The target was a NUDIX family hydrolase, one of a group of enzymes that typically cleave nucleoside diphosphate derivatives. Its binding site combined acidic patches on helices and loops with several lysines and aromatic side chains, including a tryptophan on a loop.

Target sequence: MREEVSAGGVVLFGNAVLLLRKFNGDWVLPKGKVEVGENKEDAALREVLEETGVKADILKYLGEIHYTFKENWDENRAVHKTVFWYLMQARSMDTIPQKEEGFIDAKFVHLDRVVDLARYDDEKEIIKVALDEIKKRLKKN

The starting design, an 82-residue minibinder: SLELNLEEALERVLKRIMGQFGAQPGEKKVKTKVSVDDLRRMLKSYGASDELIEYAVEKEKRDPKFKQLIRRIKRAAEKQER

Here is the predicted structure of the unmutated complex.
Amino acid sequence: MREEVSAGGVVLFGNAVLLLRKFNGDWVLPKGKVEVGENKEDAALREVLEETGVKADILKYLGEIHYTFKENWDENRAVHKTVFWYLMQARSMDTIPQKEEGFIDAKFVHLDRVVDLARYDDEKEIIKVALDEIKKRLKKN
Amino acid sequence: SLELNLEEALERVLKRIMGQFGAQPGEKKVKTKVSVDDLRRMLKSYGASDELIEYAVEKEKRDPKFKQLIRRIKRAAEKQER
């Protein structure tokens, strides 16, 4: 089984988190493959910028998720994917979704709605980890 | 001519693939690697004949814009994967 490593971000601006809308309508966190010679933080920042147009700074490592999926066009090829997730602070809320790759929207979604809107359970959980971190930081002040 | 007919058939197959994944033509270069076997499997899965597949394989070798289009399609398909 082939191994694949990706990195991405839970990107904050104010009381909102950045989501991307895939062509099929699903809302997802921005992420992409770590390239040869690239560290995971740089990959996460690069993929956020490429997919959404958002420049951000990393605040904290949130953790990793794992899953298996089947590659397109080869019904018998499975891939094991690890995604490293980072909490990020956006420098602005202006977005430019990468429409050439099938992302039809990019949007900062309010904290009260973002977990419900996100498509995948594991991404919902990483968003919840990010929200808990935000709450901890607010309590210390 | 036969080549024109193959070009039109290839265009139709690629439009179907692009439509499935929301891929669009673009000017940004992408680094996504596409092997000859990847291209063959992609086209075969959409019903391309062996003749059309071989035409596409040869076109990819000689046409940088086509090569980038194929890379973009694979990248879009990857982005639509989980």
């Amino acid at each position: 089984m082939r191994e694949e490593v990706s990195a991405g971000g839970v990107v904050l601006f104010g009381n909102a988190v950045l989501l991307l809308r895939k062509f099929n309508g699903d809302w997802v966190l921005p992420k992409g493959k770590v390239e040869v010679g690239e560290n995971k933080e740089d990959a996460a920042l690069r993929e956020v910028l490429e997919e959404t147009g958002v420049k951000a700074d990393i605040l904290k490592y949130l953790g990793e998720i794992h899953y298996t999926f089947k590659e397109n066009w080869d019904e018998n090829r499975a891939v094991h994917k690890t995604v490293f997730w980072y909490l990020m602070q956006a420098r602005s809320m202006d977005t430019i979704p990468q429409k050439e790759e099938g992302f039809i929207d990019a949007k900062f979604v309010h904290l009260d709605r973002v977990v419900d809107l996100a498509r995948y359970d594991d991404e919902k959980e990483i968003i919840k980890v990010a929200l808990d971190e935000i709450k901890k930081r607010l309590k210390k002040n | 001519s036969l080549e024109l007919n193959l070009e039109e058939a290839l265009e139709r197959v690629l439009k179907r693939i692009m439509g499935q994944f929301g891929a669009q033509p673009g000017e940004k270069k992408v680094k996504t690697k596409v092997s000859v076997d990847d291209l063959r499997r992609m086209l075969k899965s959409y019903g391309a004949s062996d003749e059309l597949i071989e035409y596409a394989v040869e076109k990819e070798k000689r046409d940088p814009k086509f090569k980038q289009l194929i890379r973009r399609i694979k990248r879009a398909a990857e982005k639509q994967e989980r």

At the outset, the binder's second helix lay against the target's W73 and D74. Its fourth helix presented R75 and K79 to the target glutamates E47, E50, E51 and E101, and its tail reached the target's Y67, F69 and Y120. Every structure and outcome here reflects a computer prediction, not a laboratory measurement. Each variant was made by mutating the best binder so far, the current lead, and was compared with it.

The first variant paired R41K with R75P and was predicted to weaken binding greatly. In the starting binder, R41 formed a salt bridge with the target's D74, while R75 paired with the target's E47, E50 and E101. The variant could not be placed reliably on the target. Proline removes the charge and tends to break helices, making it a likelier culprit than the conservative lysine, though the two were not tested separately.

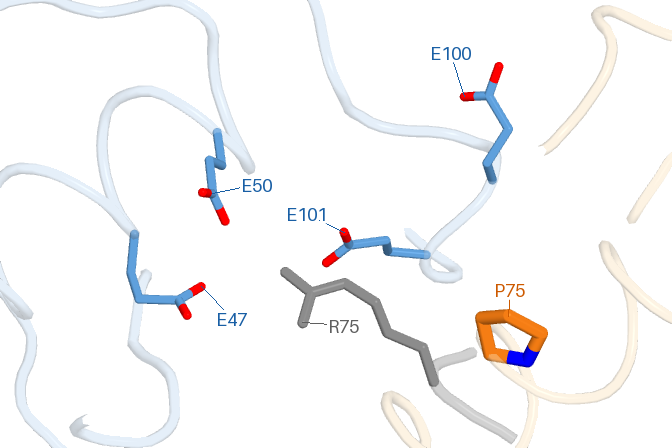
R75P near target E47, E50, E100 and E101, with the old side chain in gray, the new one in orange and target residues in blue. These views use one predicted model apiece and draw its polar contacts as dashes; the discussion ignores those that don't recur across predictions.

G19F, E81D and R82V together also caused a large drop in predicted binding. The binder's terminal R82 had rested against the target's Y67 and Y120 and formed a salt bridge with its D122. Valine offers neither that reach nor that charge, which may explain the loss, but there was no dependable model of the new complex to check.

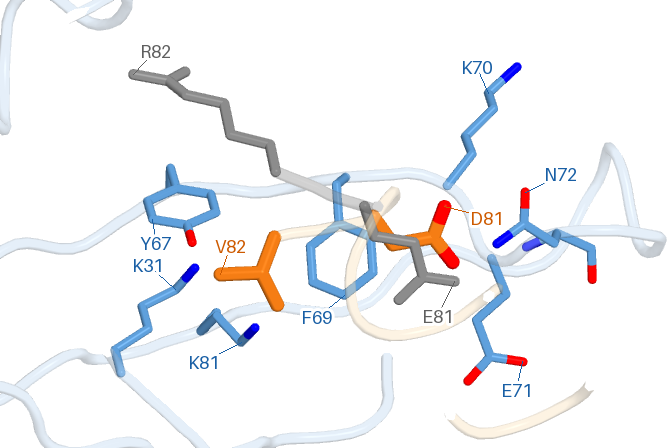
R82V and E81D, with the variant laid onto the earlier design's pose, near target Y67, F69, N72 and K81.

Combining F21G with E81D was predicted to strengthen binding greatly, and this variant became the current lead. The binder's loop residue F21 had leaned on the target's N72 and W73, whereas glycine made no lasting contact. In the tail, the shorter D81 kept the contact with target F69 and the hydrogen bonds to target N72. Meanwhile the binder's first helix joined in: R16 paired with target E75, and M18 settled against target E100 and E101. A few contacts elsewhere were lost. Glycine may have freed the loop to let that helix approach, but the gain belongs to the pair.

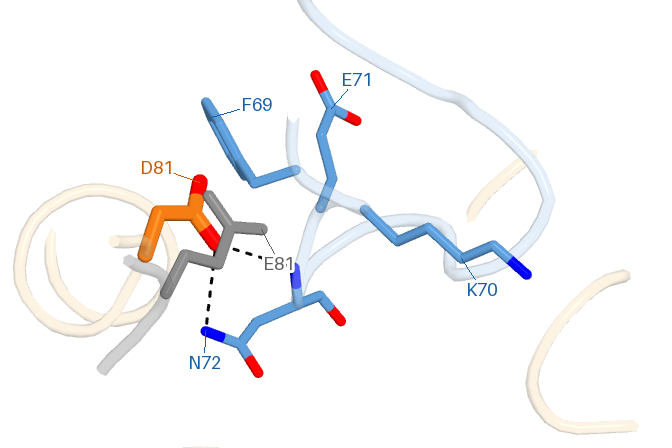
E81D beside target F69, K70, E71 and N72.

On this new background, M18W, G26K and R75H weakened predicted binding. The binder's W18 lay against target F23 instead of E100 and E101, while its K26 made contact with target E100. Histidine at binder position 75 hydrogen-bonded to target E101 but gave up the salt bridge with target E50. Being shorter and mostly uncharged, it was plausibly a poor substitute for arginine in so acidic a patch.

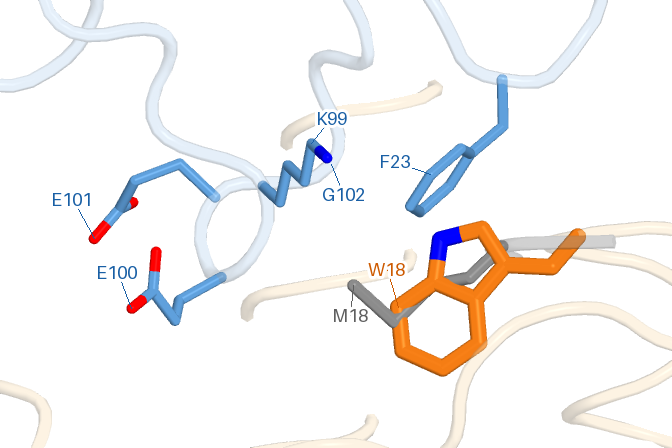
M18W among target F23, E100, E101 and G102.

A variant carrying K31D, L39Y and K74Y was predicted to bind far more weakly. In the current lead, K74 lay against the target's W73, L39 only grazed it, and K31 had no stable partner. Two tyrosines may have crowded the space around the tryptophan, although the variant's placement was too uncertain to show this.

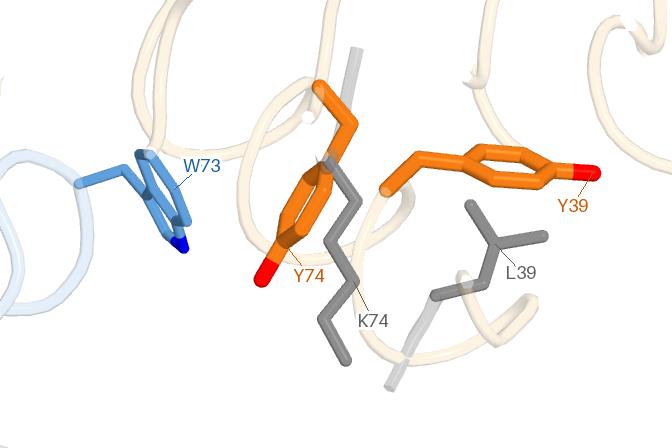
K74Y and L39Y around target W73.

Next came R16K, G21F and D38E, which sharply weakened predicted binding. The binder's restored F21 touched target N72, and its E38 formed a salt bridge with target R77 in place of a backbone hydrogen bond to target W73. However, binder K16 did not keep the pairing with target E75, and binder M18 left target E100 and E101. The first-helix contacts that had arrived with glycine 21 were thus gone, consistent with a role for that glycine, though R16K could also have contributed.

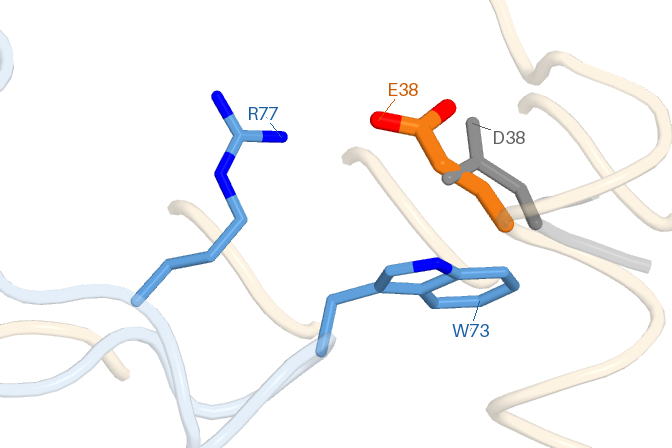
D38E near target W73 and R77, with the old binder laid onto the new pose.

P25S with S45N was predicted to weaken binding severely. The binder's P25 had only brushed target E100, and its S45 had sat against target D74. No trustworthy complex emerged, and these modest contacts do not explain so large a loss.

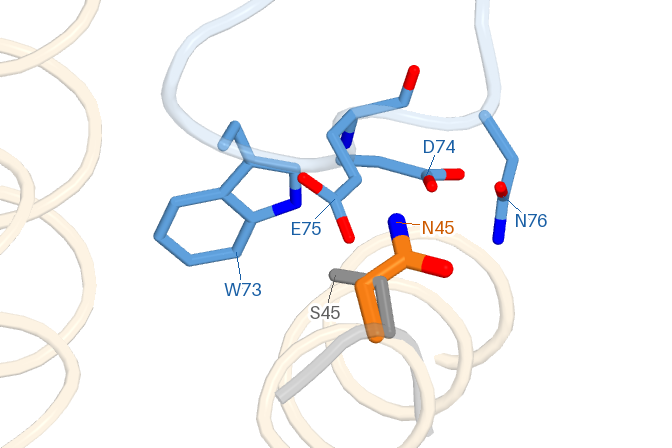
S45N near target W73, D74, E75 and N76, with the variant laid onto the earlier design's pose.

Replacing two arginines, through R75I and R82L, made predicted binding much weaker. The binder's R75 had paired with target E50, and its R82 with target D122. Isoleucine and leucine can offer nonpolar contact but cannot form salt bridges, so lost charge pairing is a reasonable explanation for why this variant found no convincing position.

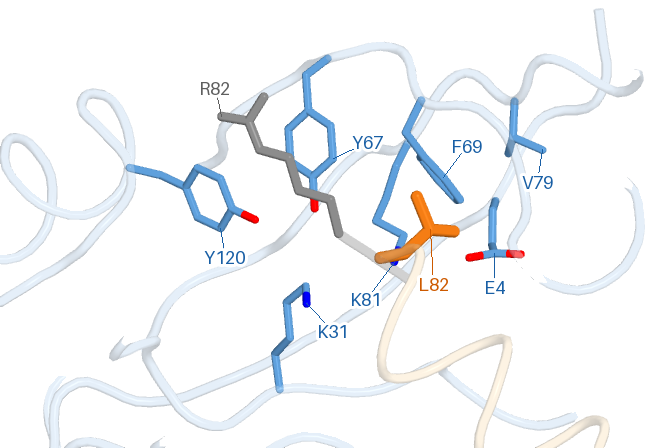
R82L near target Y67, F69, K81 and Y120, with the variant laid onto the earlier design's pose.

With E27H, I73Q and Q80I, predicted binding fell steeply and the binder's position became uncertain. Its E27 had been peripheral, but its I73 had touched target W73, and its Q80 had nestled against target F23 and G102 while hydrogen-bonding to the backbone of target E101. The mutations made a nonpolar contact polar and a hydrogen-bonding side chain nonpolar, and either could have been costly.

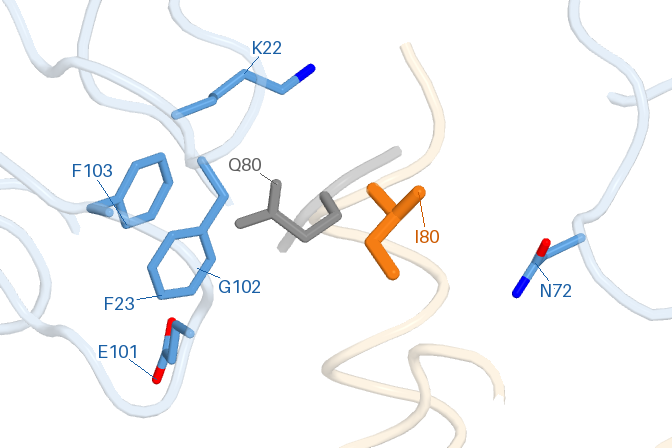
Q80I among target K22, F23, N72, E101 and G102.

A76N and D81Y were likewise predicted to weaken binding greatly. The binder's A76 had just reached target E101, while its D81 had hydrogen-bonded to target N72 beside F69. A bulky tyrosine probably could not reproduce that compact polar arrangement, but the new contacts could not be modelled with confidence.

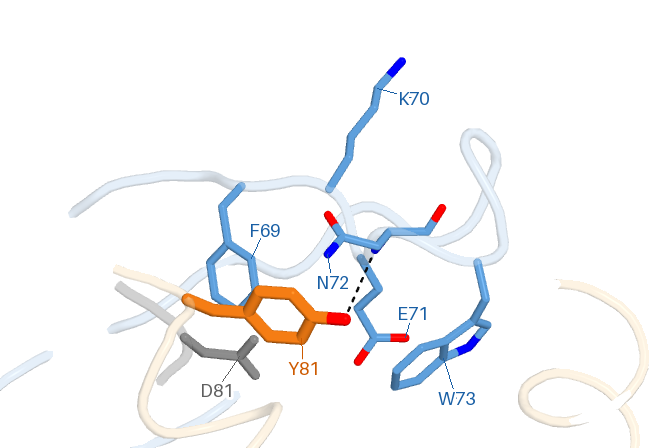
D81Y beside target F69, N72 and W73.

The combination of N5E, P25L and D81R weakened predicted binding. Little changed at binder positions 5 and 25. The binder's R81 still touched target F69, hydrogen-bonded to target N72 and even gained a salt bridge with target E4. Yet it lost the bond to the N72 backbone and brought positive charge close to the target's R2, K33 and K81. That repulsion, along with lost contacts to target W73 and E75, may have outweighed the new pairing.

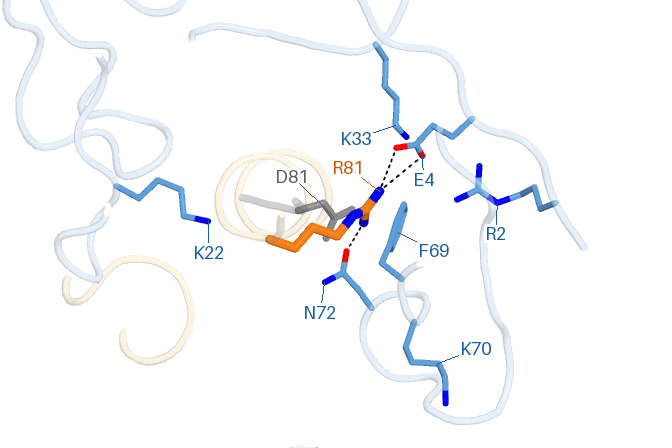
D81R among target R2, E4, K33, F69 and N72.

A76V plus D81E produced a large loss of predicted binding. The binder's V76 made fuller contact with target E101, but its E81 lost the hydrogen bonds to target N72 and approached the like-charged target E4. The contacts made by binder R16 and M18 also disappeared. Glutamate had bonded to target N72 in the starting design, so its extra length seems to have been awkward in this particular setting.

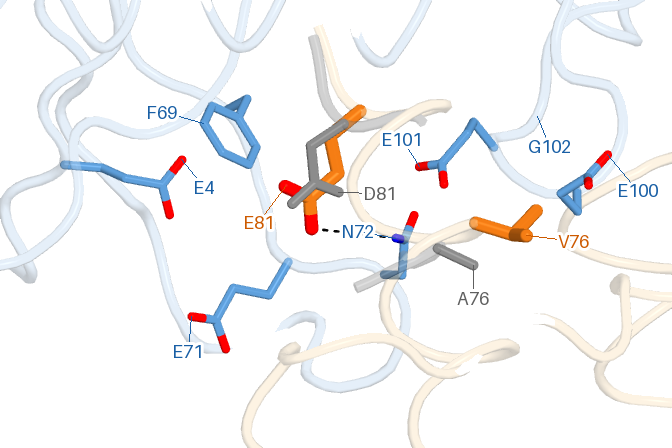
D81E and A76V near target E4, F69, N72 and E101.

M42H, K74R and E78Q together were predicted to weaken binding drastically, leaving no reliable arrangement to inspect. The binder's M42 and K74 had both lain against target W73, and its E78 had formed a salt bridge with target K33. The variant probably disturbed the tryptophan's surroundings while also neutralizing the lysine's partner.

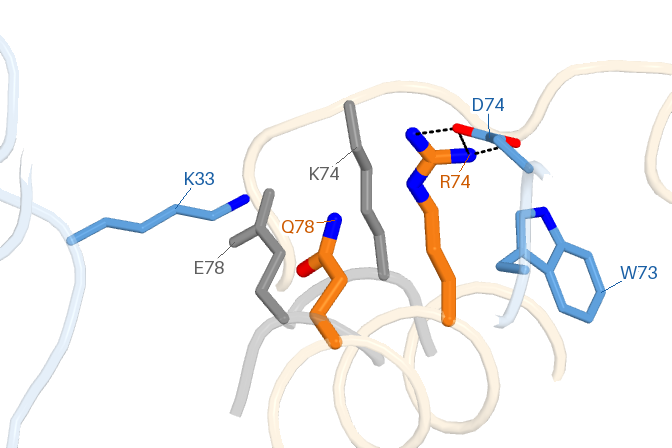
K74R and E78Q with target K33, W73 and D74.

Predicted binding was also far weaker with V34F and D81I. The binder's V34 was another neighbor of target W73, where phenylalanine may have been too large. Isoleucine at binder position 81 could not supply aspartate's side-chain hydrogen bonds to target N72. Both explanations are tentative, since the variant had no well-defined placement.

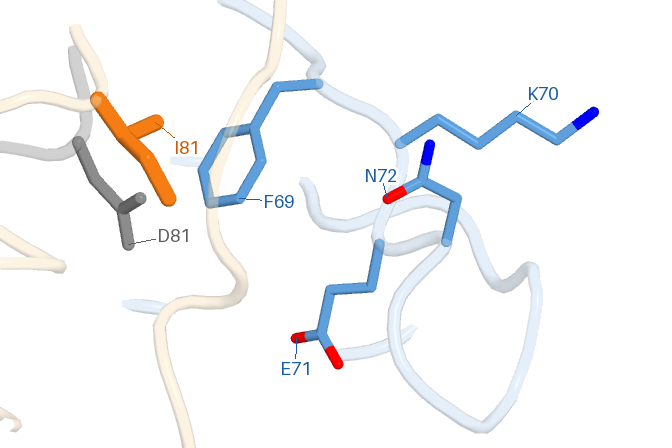
D81I beside target F69, K70, E71 and N72.

V34I and R41E were predicted to weaken binding by a wide margin. The binder shifted, its I34 only skimmed target W73, and its E41 had no regular partner where arginine had paired with target D74. The binder's own K33 picked up contacts with the target's N72, W73 and E75, but binder R16 and M18 lost theirs. A negative charge facing target D74 may have encouraged the move.

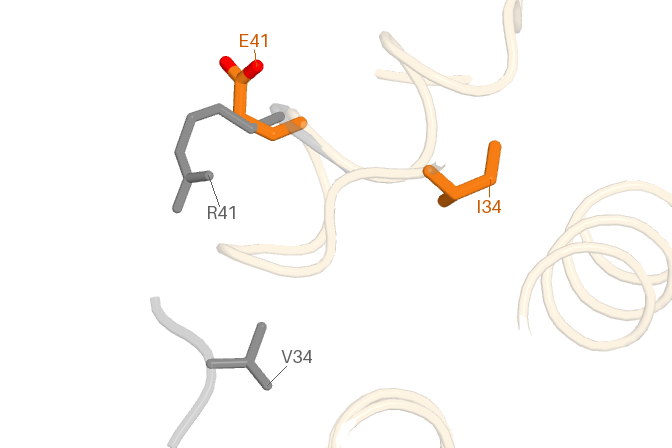
R41E and V34I, with the old binder laid onto the new pose and no target residue close enough to be drawn.

G26F, D38E and R41G together were predicted to strengthen binding, and all three were carried into the current lead. The binder's F26 rested against target E100, which glycine had hardly reached. Its E38 kept the backbone hydrogen bond to target W73 and added a salt bridge with target R77. Removing binder R41 sacrificed the pairing with target D74 but also took a positive charge away from target R77. Trading repulsion for attraction there may have helped, although no mutation was isolated and D38E had already appeared in a much poorer variant.

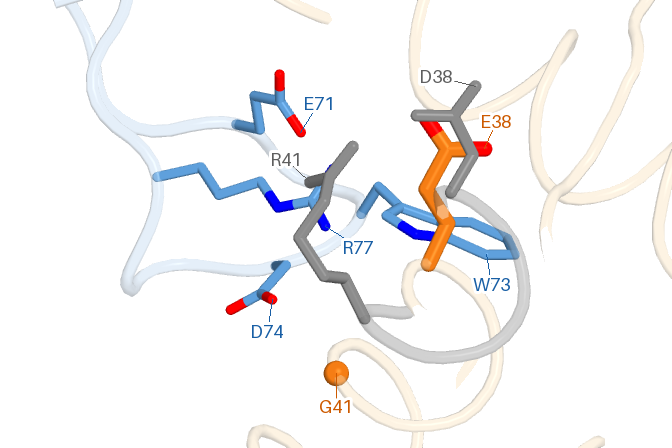
R41G and D38E near target E71, W73, D74 and R77.

From that design, G41Q, E78D and D81S greatly weakened predicted binding. The binder moved, with Q41 touching target W73 and D78 retaining the salt bridge to target K33. Its S81 still hydrogen-bonded to target N72 but lost that residue's backbone and target F69, and its E38 parted from target W73 and R77. Shortening two side chains near the tail may have unsettled the wider interface.

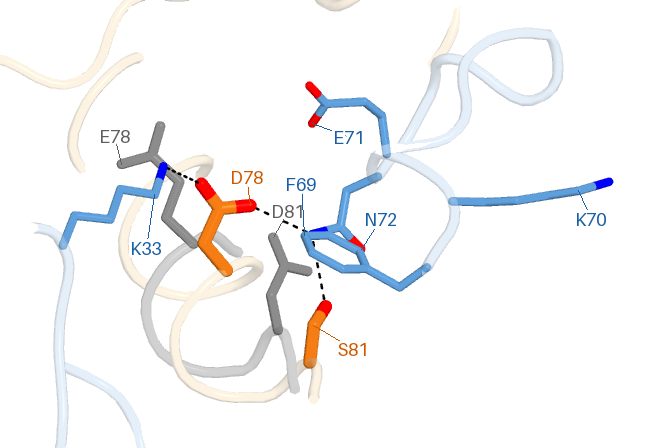
D81S and E78D near target K33, F69 and N72.

A variant with L39P, R75K and E78N was predicted to bind much more weakly, and its position could not be established. The binder's R75 had paired with target E50 and E101, and its E78 with target K33. Lysine keeps arginine's charge but not its broad hydrogen-bonding tip, asparagine drops glutamate's charge, and proline could have distorted the second helix. Any of these might account for the result.

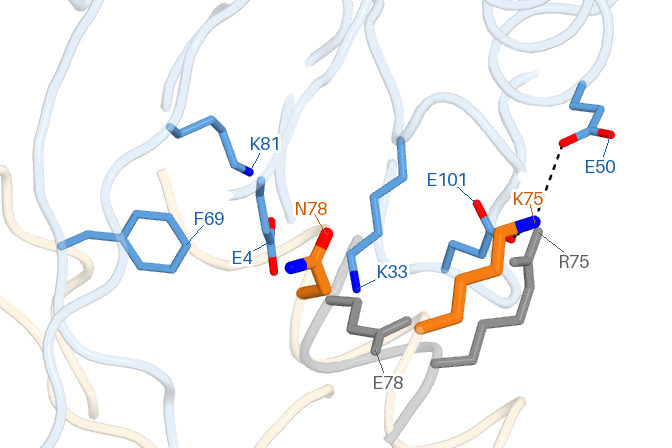
R75K and E78N near target K33, E50 and E101.

The best design overall therefore carried F21G, G26F, D38E, R41G and E81D. It was predicted to bind far more strongly than the starting design, and its interface was modelled with confidence.

Final sequence: SLELNLEEALERVLKRIMGQGGAQPFEKKVKTKVSVDELRGMLKSYGASDELIEYAVEKEKRDPKFKQLIRRIKRAAEKQDR

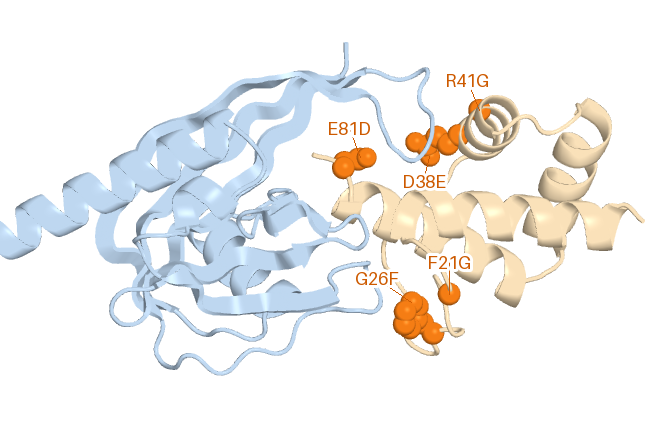
The whole final complex, with the target in pale blue, the binder in pale orange and the side chains that differ from the start as orange spheres.

Taken together, the predictions favored a binder whose fourth helix and tail matched the target's charges. That meant binder R75 and K79 facing the target's E47, E50, E51 and E101, binder E78 facing target K33, and binder R82 pairing with target D122 while lying along the nearby tyrosines. Between them, the binder's Q80 hydrogen-bonded to the target backbone at E101 and G102, and a short, acidic D81 fitted beside target F69 and N72.

Around the target's W73, the favored arrangement was a cradle of mostly nonpolar surface from binder V34, M42, I73, K74 and A77. The best design also placed binder E38 opposite target R77, set binder M18 and F26 against the target loop from E100 to G102, and had glycines at binder positions 21 and 41.

Because mutations always came in groups, these preferences are inferences. With that caution, the predictions argued against replacing the binder's R75, E78 or R82, putting bulky or positive side chains at its position 81, adding bulk or polarity to the cradle around target W73, and introducing proline into the interface helices.